Designing a minibinder against a PaaX-like protein

The target is the transcriptional repressor PaaX-like central Cas2-like domain-containing protein from Candidatus Nomurabacteria.

Target sequence, possibly a single domain: MIISFDIPEKDRHIRHWLRNQIKIFGYKMLQQSLWIGPGPLPPSFLKRLEDLNIGKNVKTFKITKVNN

Starting binder sequence: NNNLPSQEISLSEAIHLLLDMAEDVNPKKLIKSFVLIVKTVAEERGYGSPKGMLKFIKIIESDIYEFADLLSKKAGEPEKREEYFNSVVKLLKQ

Structure prediction before any mutation:
Amino acid sequence: MIISFDIPEKDRHIRHWLRNQIKIFGYKMLQQSLWIGPGPLPPSFLKRLEDLNIGKNVKTFKITKVNN
Amino acid sequence: NNNLPSQEISLSEAIHLLLDMAEDVNPKKLIKSFVLIVKTVAEERGYGSPKGMLKFIKIIESDIYEFADLLSKKAGEPEKREEYFNSVVKLLKQ
């Protein structure tokens, strides 16, 4: 699963926390704000994103179609 | 959460996402990132062995070519398309 995020600079402590959590879940970096790893994300982590009011700043993608 | 949008995408769409979110145009770094995407998908689909990867490369050959074409154009070096294709394949075979 791919996770992307767009966290404003004013919230850089939240962005740092987010990257650390994603690393703990076994994700690897593609770009600073784009990571790939195992899904699903823990429900408690998803709840924390909402509690921090950053749910709209985080997107997830699942590669389900391999096209030639 | 929840509303974390979870979007189902193709490998082609993942290529565009990677290239659109690139912080700079560094072909070596972007090739490594694409290789990591391909290896992750290959493992999920049971192509994680060396022989499995050879089969998976054939399945996704057009996507590798699409990546190489888009990267060469984005880097301003369209003549390097085949070089980038070969670099991806070489890293996938490692």

Every structure and change in binding described here is predicted by a computer model, not measured.

Variant 1. What does p.Glu23Asp/p.Ser33Asn do to the starting binder?

Result: It is predicted to bind more weakly, so the start remains the working design. In a binder loop, the shorter Asp23 keeps a backbone hydrogen bond to target Gln31 but loses contact with Gln32. In the binder's second helix, Asn33 lies against target Leu30 and hydrogen-bonds to its backbone, as serine does. Either mutation could be responsible.

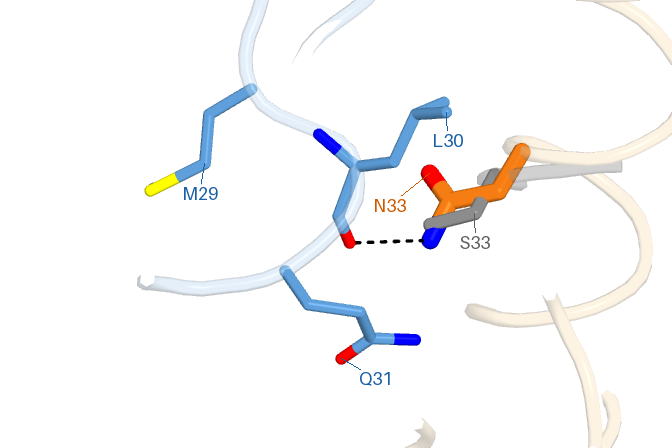
Binder p.Ser33Asn beside target Met29, Leu30 and Gln31, with the old side chain gray, the new one orange and target residues blue. Here and below, any dashes link polar atoms that lie close in one sampled model; only those that persist from model to model count as bonds in the text.

Variant 2. How does p.Gln7His/p.Glu23Ala fare?

Result: The pair is predicted to be tolerated, without a gain, and is not kept. His7 preserves the binder strand's backbone pairing with target Thr60 and Lys62 and still rests on Phe61. Binder Ala23 gives up the bond to target Gln31 and the contact with Gln32. Those interactions seem dispensable, which casts some suspicion on Asn33 in variant 1.

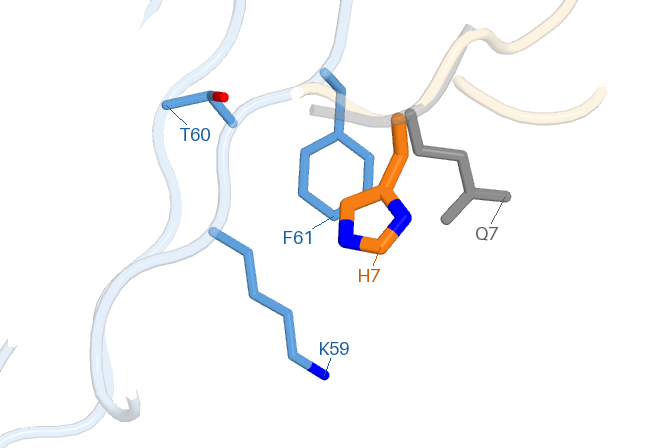
Binder p.Gln7His with target Lys59, Thr60 and Phe61.

Variant 3. What follows from p.Arg45Ile/p.Ile59Gln?

Result: Computed binding goes down. Arg45, in the binder's second helix, hydrogen-bonds to the backbone of target Thr64 and leans on Val66. Isoleucine cannot supply that bond and only grazes Val66. Binder position 59 hardly reaches the target before or after, so losing arginine is the likelier cause.

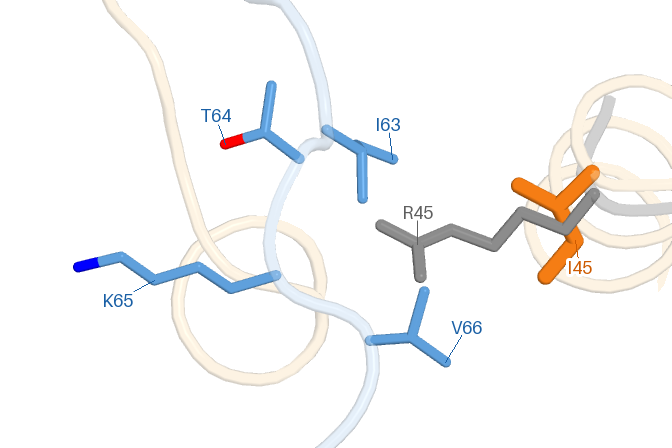
Binder p.Arg45Ile with target Ile63 through Val66.

Variant 4. Where does p.Ser33Leu/p.Ile37Trp rank?

Result: It ranks far lower. In the working design, binder Ser33 bonds to the backbone of target Leu30, and binder Ile37 sits against target Leu30 and Ile36. The variant cannot be placed reliably, so its contacts are unknown. Leucine lacks serine's hydroxyl, and tryptophan may be too bulky here.

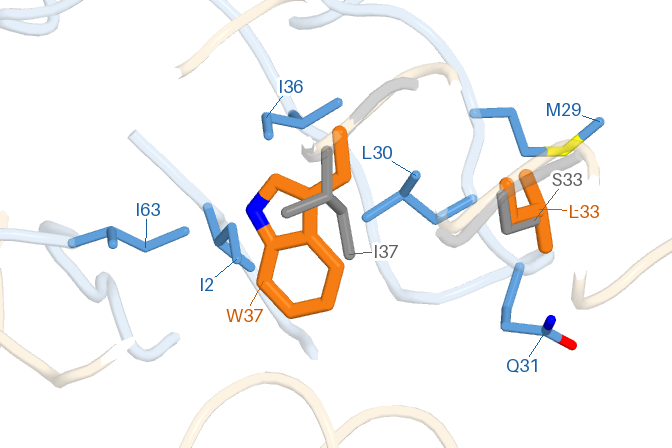
Binder p.Ser33Leu/p.Ile37Trp, overlaid on the earlier design's pose, near target Ile2, Leu30, Ile36 and Ile63.

Variant 5. What is the effect of p.Ile60Asn/p.Asp63Tyr?

Result: The variant is predicted to bind more tightly and becomes the working design. In the binder's third helix, Ile60 rests on target Val66, whereas Asn60 meets Asn67 and hydrogen-bonds to its backbone. Binder Tyr63 now covers target Val66, where aspartate only skims Asn67 and Asn68. Binder Val41 also reaches Val66, and binder Arg45 and Tyr47 gain hydrogen bonds to target Asn68. A fuller grip on the target's tail probably explains the gain, though neither mutation is tested alone.

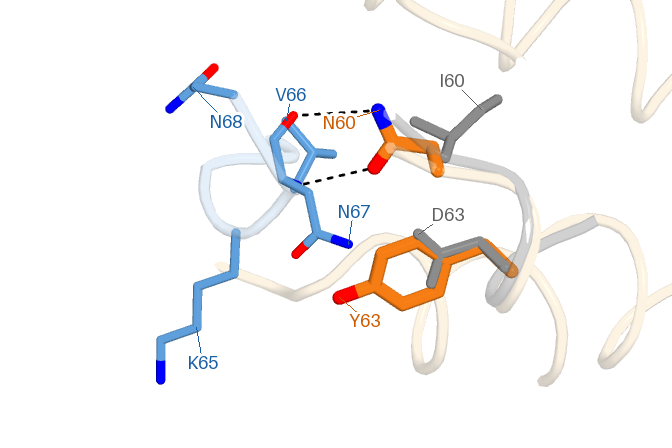
Binder p.Ile60Asn/p.Asp63Tyr with target Lys65 through Asn68.

Variant 6. How does p.Ala14Met/p.Ser33Asn compare with the working design?

Result: It ranks lower. Met14, in the binder's first helix, adds target Ile2 to alanine's contact with Ile63, and binder Asn33 again keeps serine's interactions. However, binder Leu18 leaves target Gln31, and binder Tyr47 loses its bond to target Asn68. Asn33 recurs in a weaker design, but crowding by methionine is also plausible.

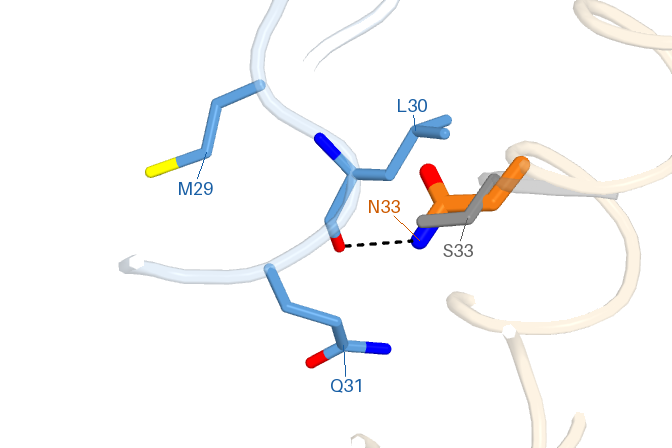
Binder p.Ser33Asn with target Met29, Leu30 and Gln31.

Variant 7. What happens with p.Gln7Asn/p.Leu36Phe?

Result: The pair is predicted to be damaging. Binder Asn7 retains the strand pairing and adds a hydrogen bond to the backbone of target Thr60. In the second helix, binder Leu36 spans target Lys28, Leu30 and Ile36, while Phe36 meets only Leu30. The flat ring may fit this patch less well than a branched chain.

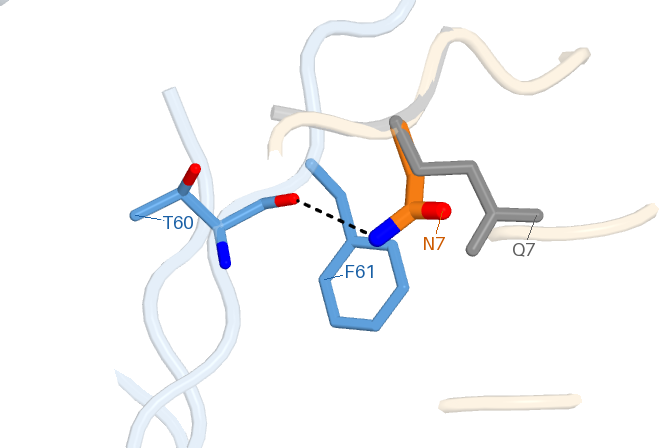
Binder p.Gln7Asn with target Thr60 and Phe61.

Variant 8. Does p.Asn2Ser/p.Met21Arg alter the prediction?

Result: Computed binding stays about level, and the working design stands. Binder position 2 remains at the fringe, near target Leu46 and Glu50. In the first helix, binder Met21 contacts target Ser4, Ser33 and Leu34; arginine trades that packing for a hydrogen bond to Ser4, perhaps an even exchange.

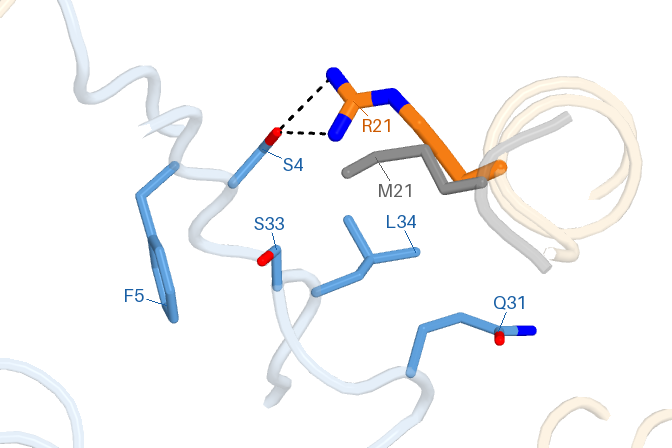
Binder p.Met21Arg with target Ser4, Ser33 and Leu34.

Variant 9. What comes of p.Gln7Tyr/p.Ile9Tyr?

Result: It ranks about the same and is not carried forward. Both tyrosines maintain the binder strand's backbone bonds and its contact with target Phe61. Tyr7 adds target Lys59, while Tyr9 loses target Ile63. The strand appears to accept larger side chains when its pairing and some hydrophobic cover survive.

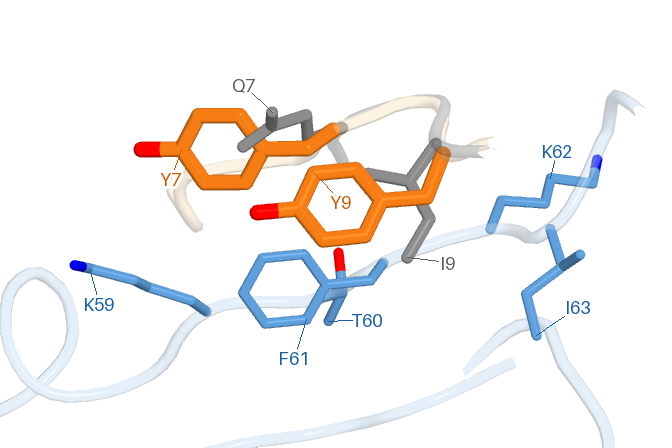
Binder p.Gln7Tyr/p.Ile9Tyr with target Lys59 through Ile63.

Variant 10. How does the binder respond to p.Ile9Ser/p.Ala22Gln?

Result: Computed binding goes down sharply. Binder Ser9 keeps the backbone bonds to target Lys62, Thr64 and Lys65 but loses isoleucine's packing against Phe61 and Ile63. Binder Met21 also parts from target Ser4, and binder Arg45 from target Asn68. Since binder loop position 22 only brushes target Gln31 either way, the likely lesson is that position 9 needs hydrophobic bulk, which tyrosine offers and serine does not.

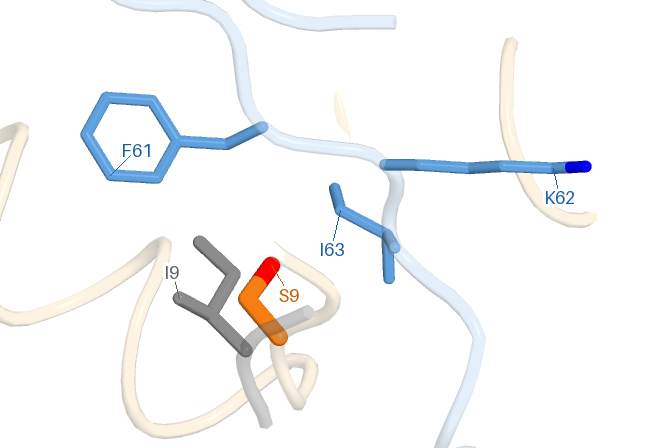
Binder p.Ile9Ser with target Phe61, Lys62 and Ile63.

Variant 11. What is predicted for p.Leu18Val/p.Ile37Asn?

Result: It is predicted to bind far more weakly. Binder position 18, in the first helix, switches from target Gln31 to Leu30. Binder Asn37 still meets target Ile36 but leaves Leu30, and binder Ser33 loses its bond to that residue's backbone. Placing a polar amide on a hydrophobic patch is probably costly, although Val18 may contribute.

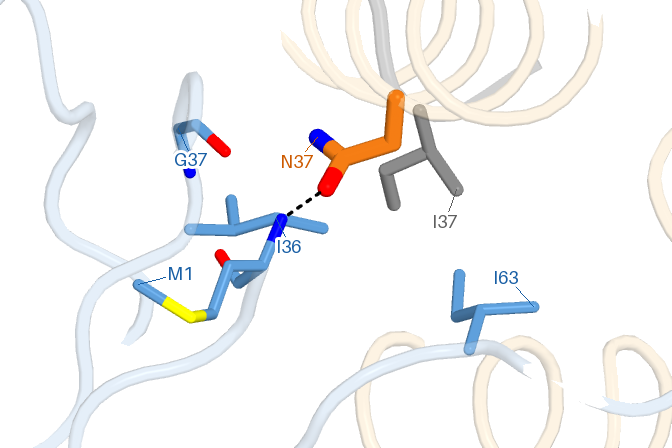
Binder p.Ile37Asn, with the old binder overlaid on the new pose, near target Met1, Ile36, Gly37 and Ile63.

Variant 12. Where does p.Asn3Glu/p.Leu36Tyr leave the design?

Result: It ranks lower. Binder loop position 3 goes from a faint touch on target Leu46 to no consistent contact. Binder Tyr36 holds target Lys28 and Ile36 but misses Leu30. Like phenylalanine, it covers only part of leucine's footprint, suggesting that aromatic rings suit this position poorly.

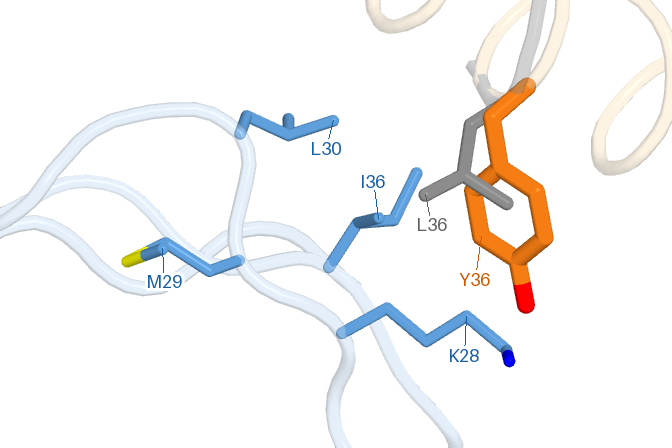
Binder p.Leu36Tyr with target Lys28, Leu30 and Ile36.

Variant 13. What does p.Leu4Met/p.Ser33Trp do?

Result: Computed binding falls. Met4, in the binder's opening loop, retains target Leu46, Leu49 and Val58 but loses Gly55. Binder Trp33 keeps a bond to the backbone of target Leu30 and adds contact with Gln31, while binder Leu17 and Leu18 lose target Leu34 and Gln31, respectively. With other contacts forming as well, no clear cause emerges.

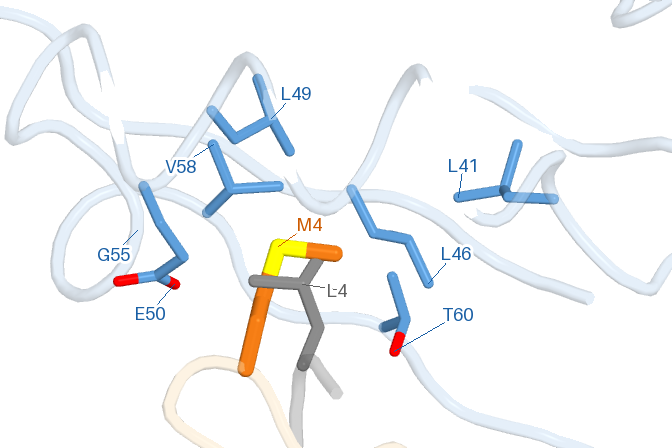
Binder p.Leu4Met with target Leu46, Leu49, Gly55 and Val58.

Variant 14. How does p.Ala14Phe/p.Ala22Met turn out?

Result: The pair is predicted to be severely damaging. Binder Phe14 extends beyond target Ile63 to Ile2, Leu30 and Leu34, and binder Met22 settles against target Gln31. Meanwhile, binder Leu17 and Leu18 lose their hold on Leu34 and Gln31. The larger side chains may displace well-seated neighbours, a reading that also fits Met14 in variant 6.

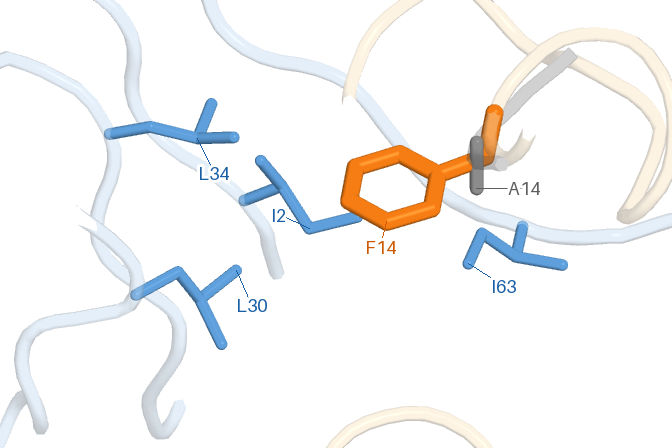
Binder p.Ala14Phe with target Ile2, Leu30, Leu34 and Ile63.

Variant 15. What is the outcome of p.Leu17Phe/p.Phe56Trp?

Result: It ranks much lower. In the first helix, binder Phe17 keeps target Phe61 but loses Leu34. In the third, binder Trp56 leaves target Val66 and scarcely reaches Asn68. Binder Val41 also loses Val66, and binder Arg45 its bond to Asn68. Either enlargement could be upsetting a close fit.

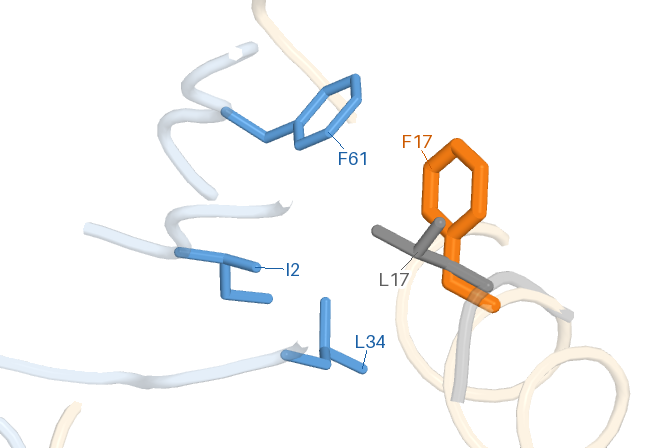
Binder p.Leu17Phe with target Ile2, Leu34 and Phe61.

Variant 16. How does p.Pro5Asn/p.Thr40Gln compare?

Result: Computed binding goes up, and this becomes the working design. Binder loop residue Asn5 lies against target Lys59, replacing proline's backbone bond to Thr60. In the second helix, the longer binder Gln40 keeps target Ile36 and also reaches Gly37. Binder Leu17 gains target Ile2, though binder Leu4, Leu18 and Met21 shed some packing. The fit may be better overall, but these contacts do not single out either mutation.

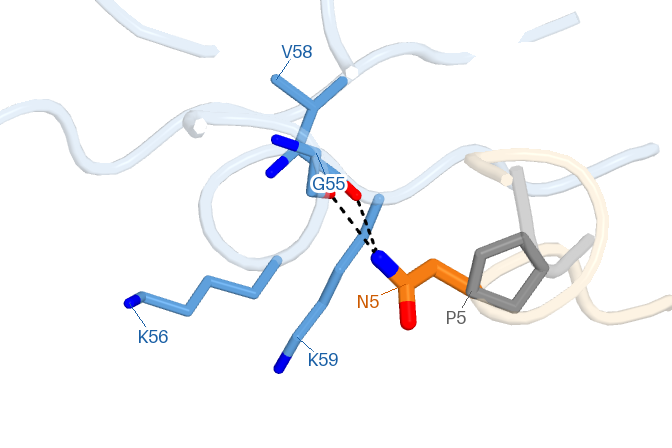
Binder p.Pro5Asn with target Gly55, Lys56, Val58 and Lys59.

The best design carries p.Pro5Asn/p.Thr40Gln/p.Ile60Asn/p.Asp63Tyr. It ranks far higher than the start, and its interface is predicted with confidence.

Final binder sequence: NNNLNSQEISLSEAIHLLLDMAEDVNPKKLIKSFVLIVKQVAEERGYGSPKGMLKFIKINESYIYEFADLLSKKAGEPEKREEYFNSVVKLLKQ

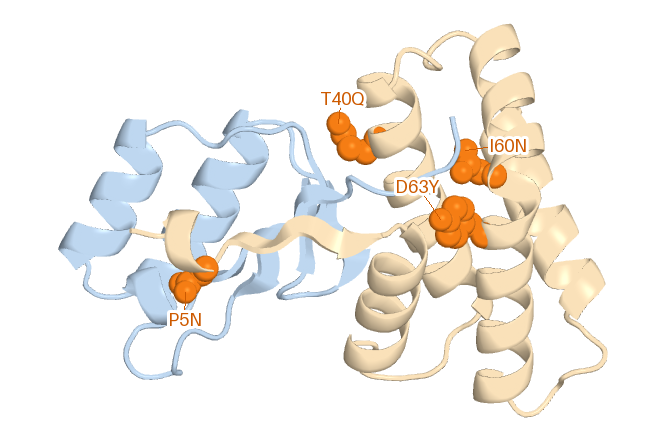
The whole final complex, with the target pale blue, the binder pale orange and side chains that differ from the start as orange spheres.

What does this target want from a binder? Because the mutations come in pairs, preferences at single positions are inferences. The predictions favor backbone pairing from binder positions 7, 9 and 11 to target Thr60, Lys62, Thr64 and Lys65, supported by a sizeable hydrophobic side chain at position 9. Over the target's hydrophobic face, including Leu30, Leu34, Phe61 and Ile63, they favor a small binder Ala14, aliphatic Leu17, Leu36 and Ile37, and a compact hydrogen-bond donor, Ser33.

At the target's tail, the predictions favor binder Val41 and Phe56 around target Val66, hydrogen bonds from binder Arg45, and Asn60 together with Tyr63. Binder Asn5 and Gln40 are likewise favored as a pair, while positions 7, 21 and 23 allow some variety. The binder changes that the predictions argue against are small polar residues at 9 or 37, extra bulk at 14, 17, 33, 37 or 56, aromatic rings at 36, and the loss of arginine at 45.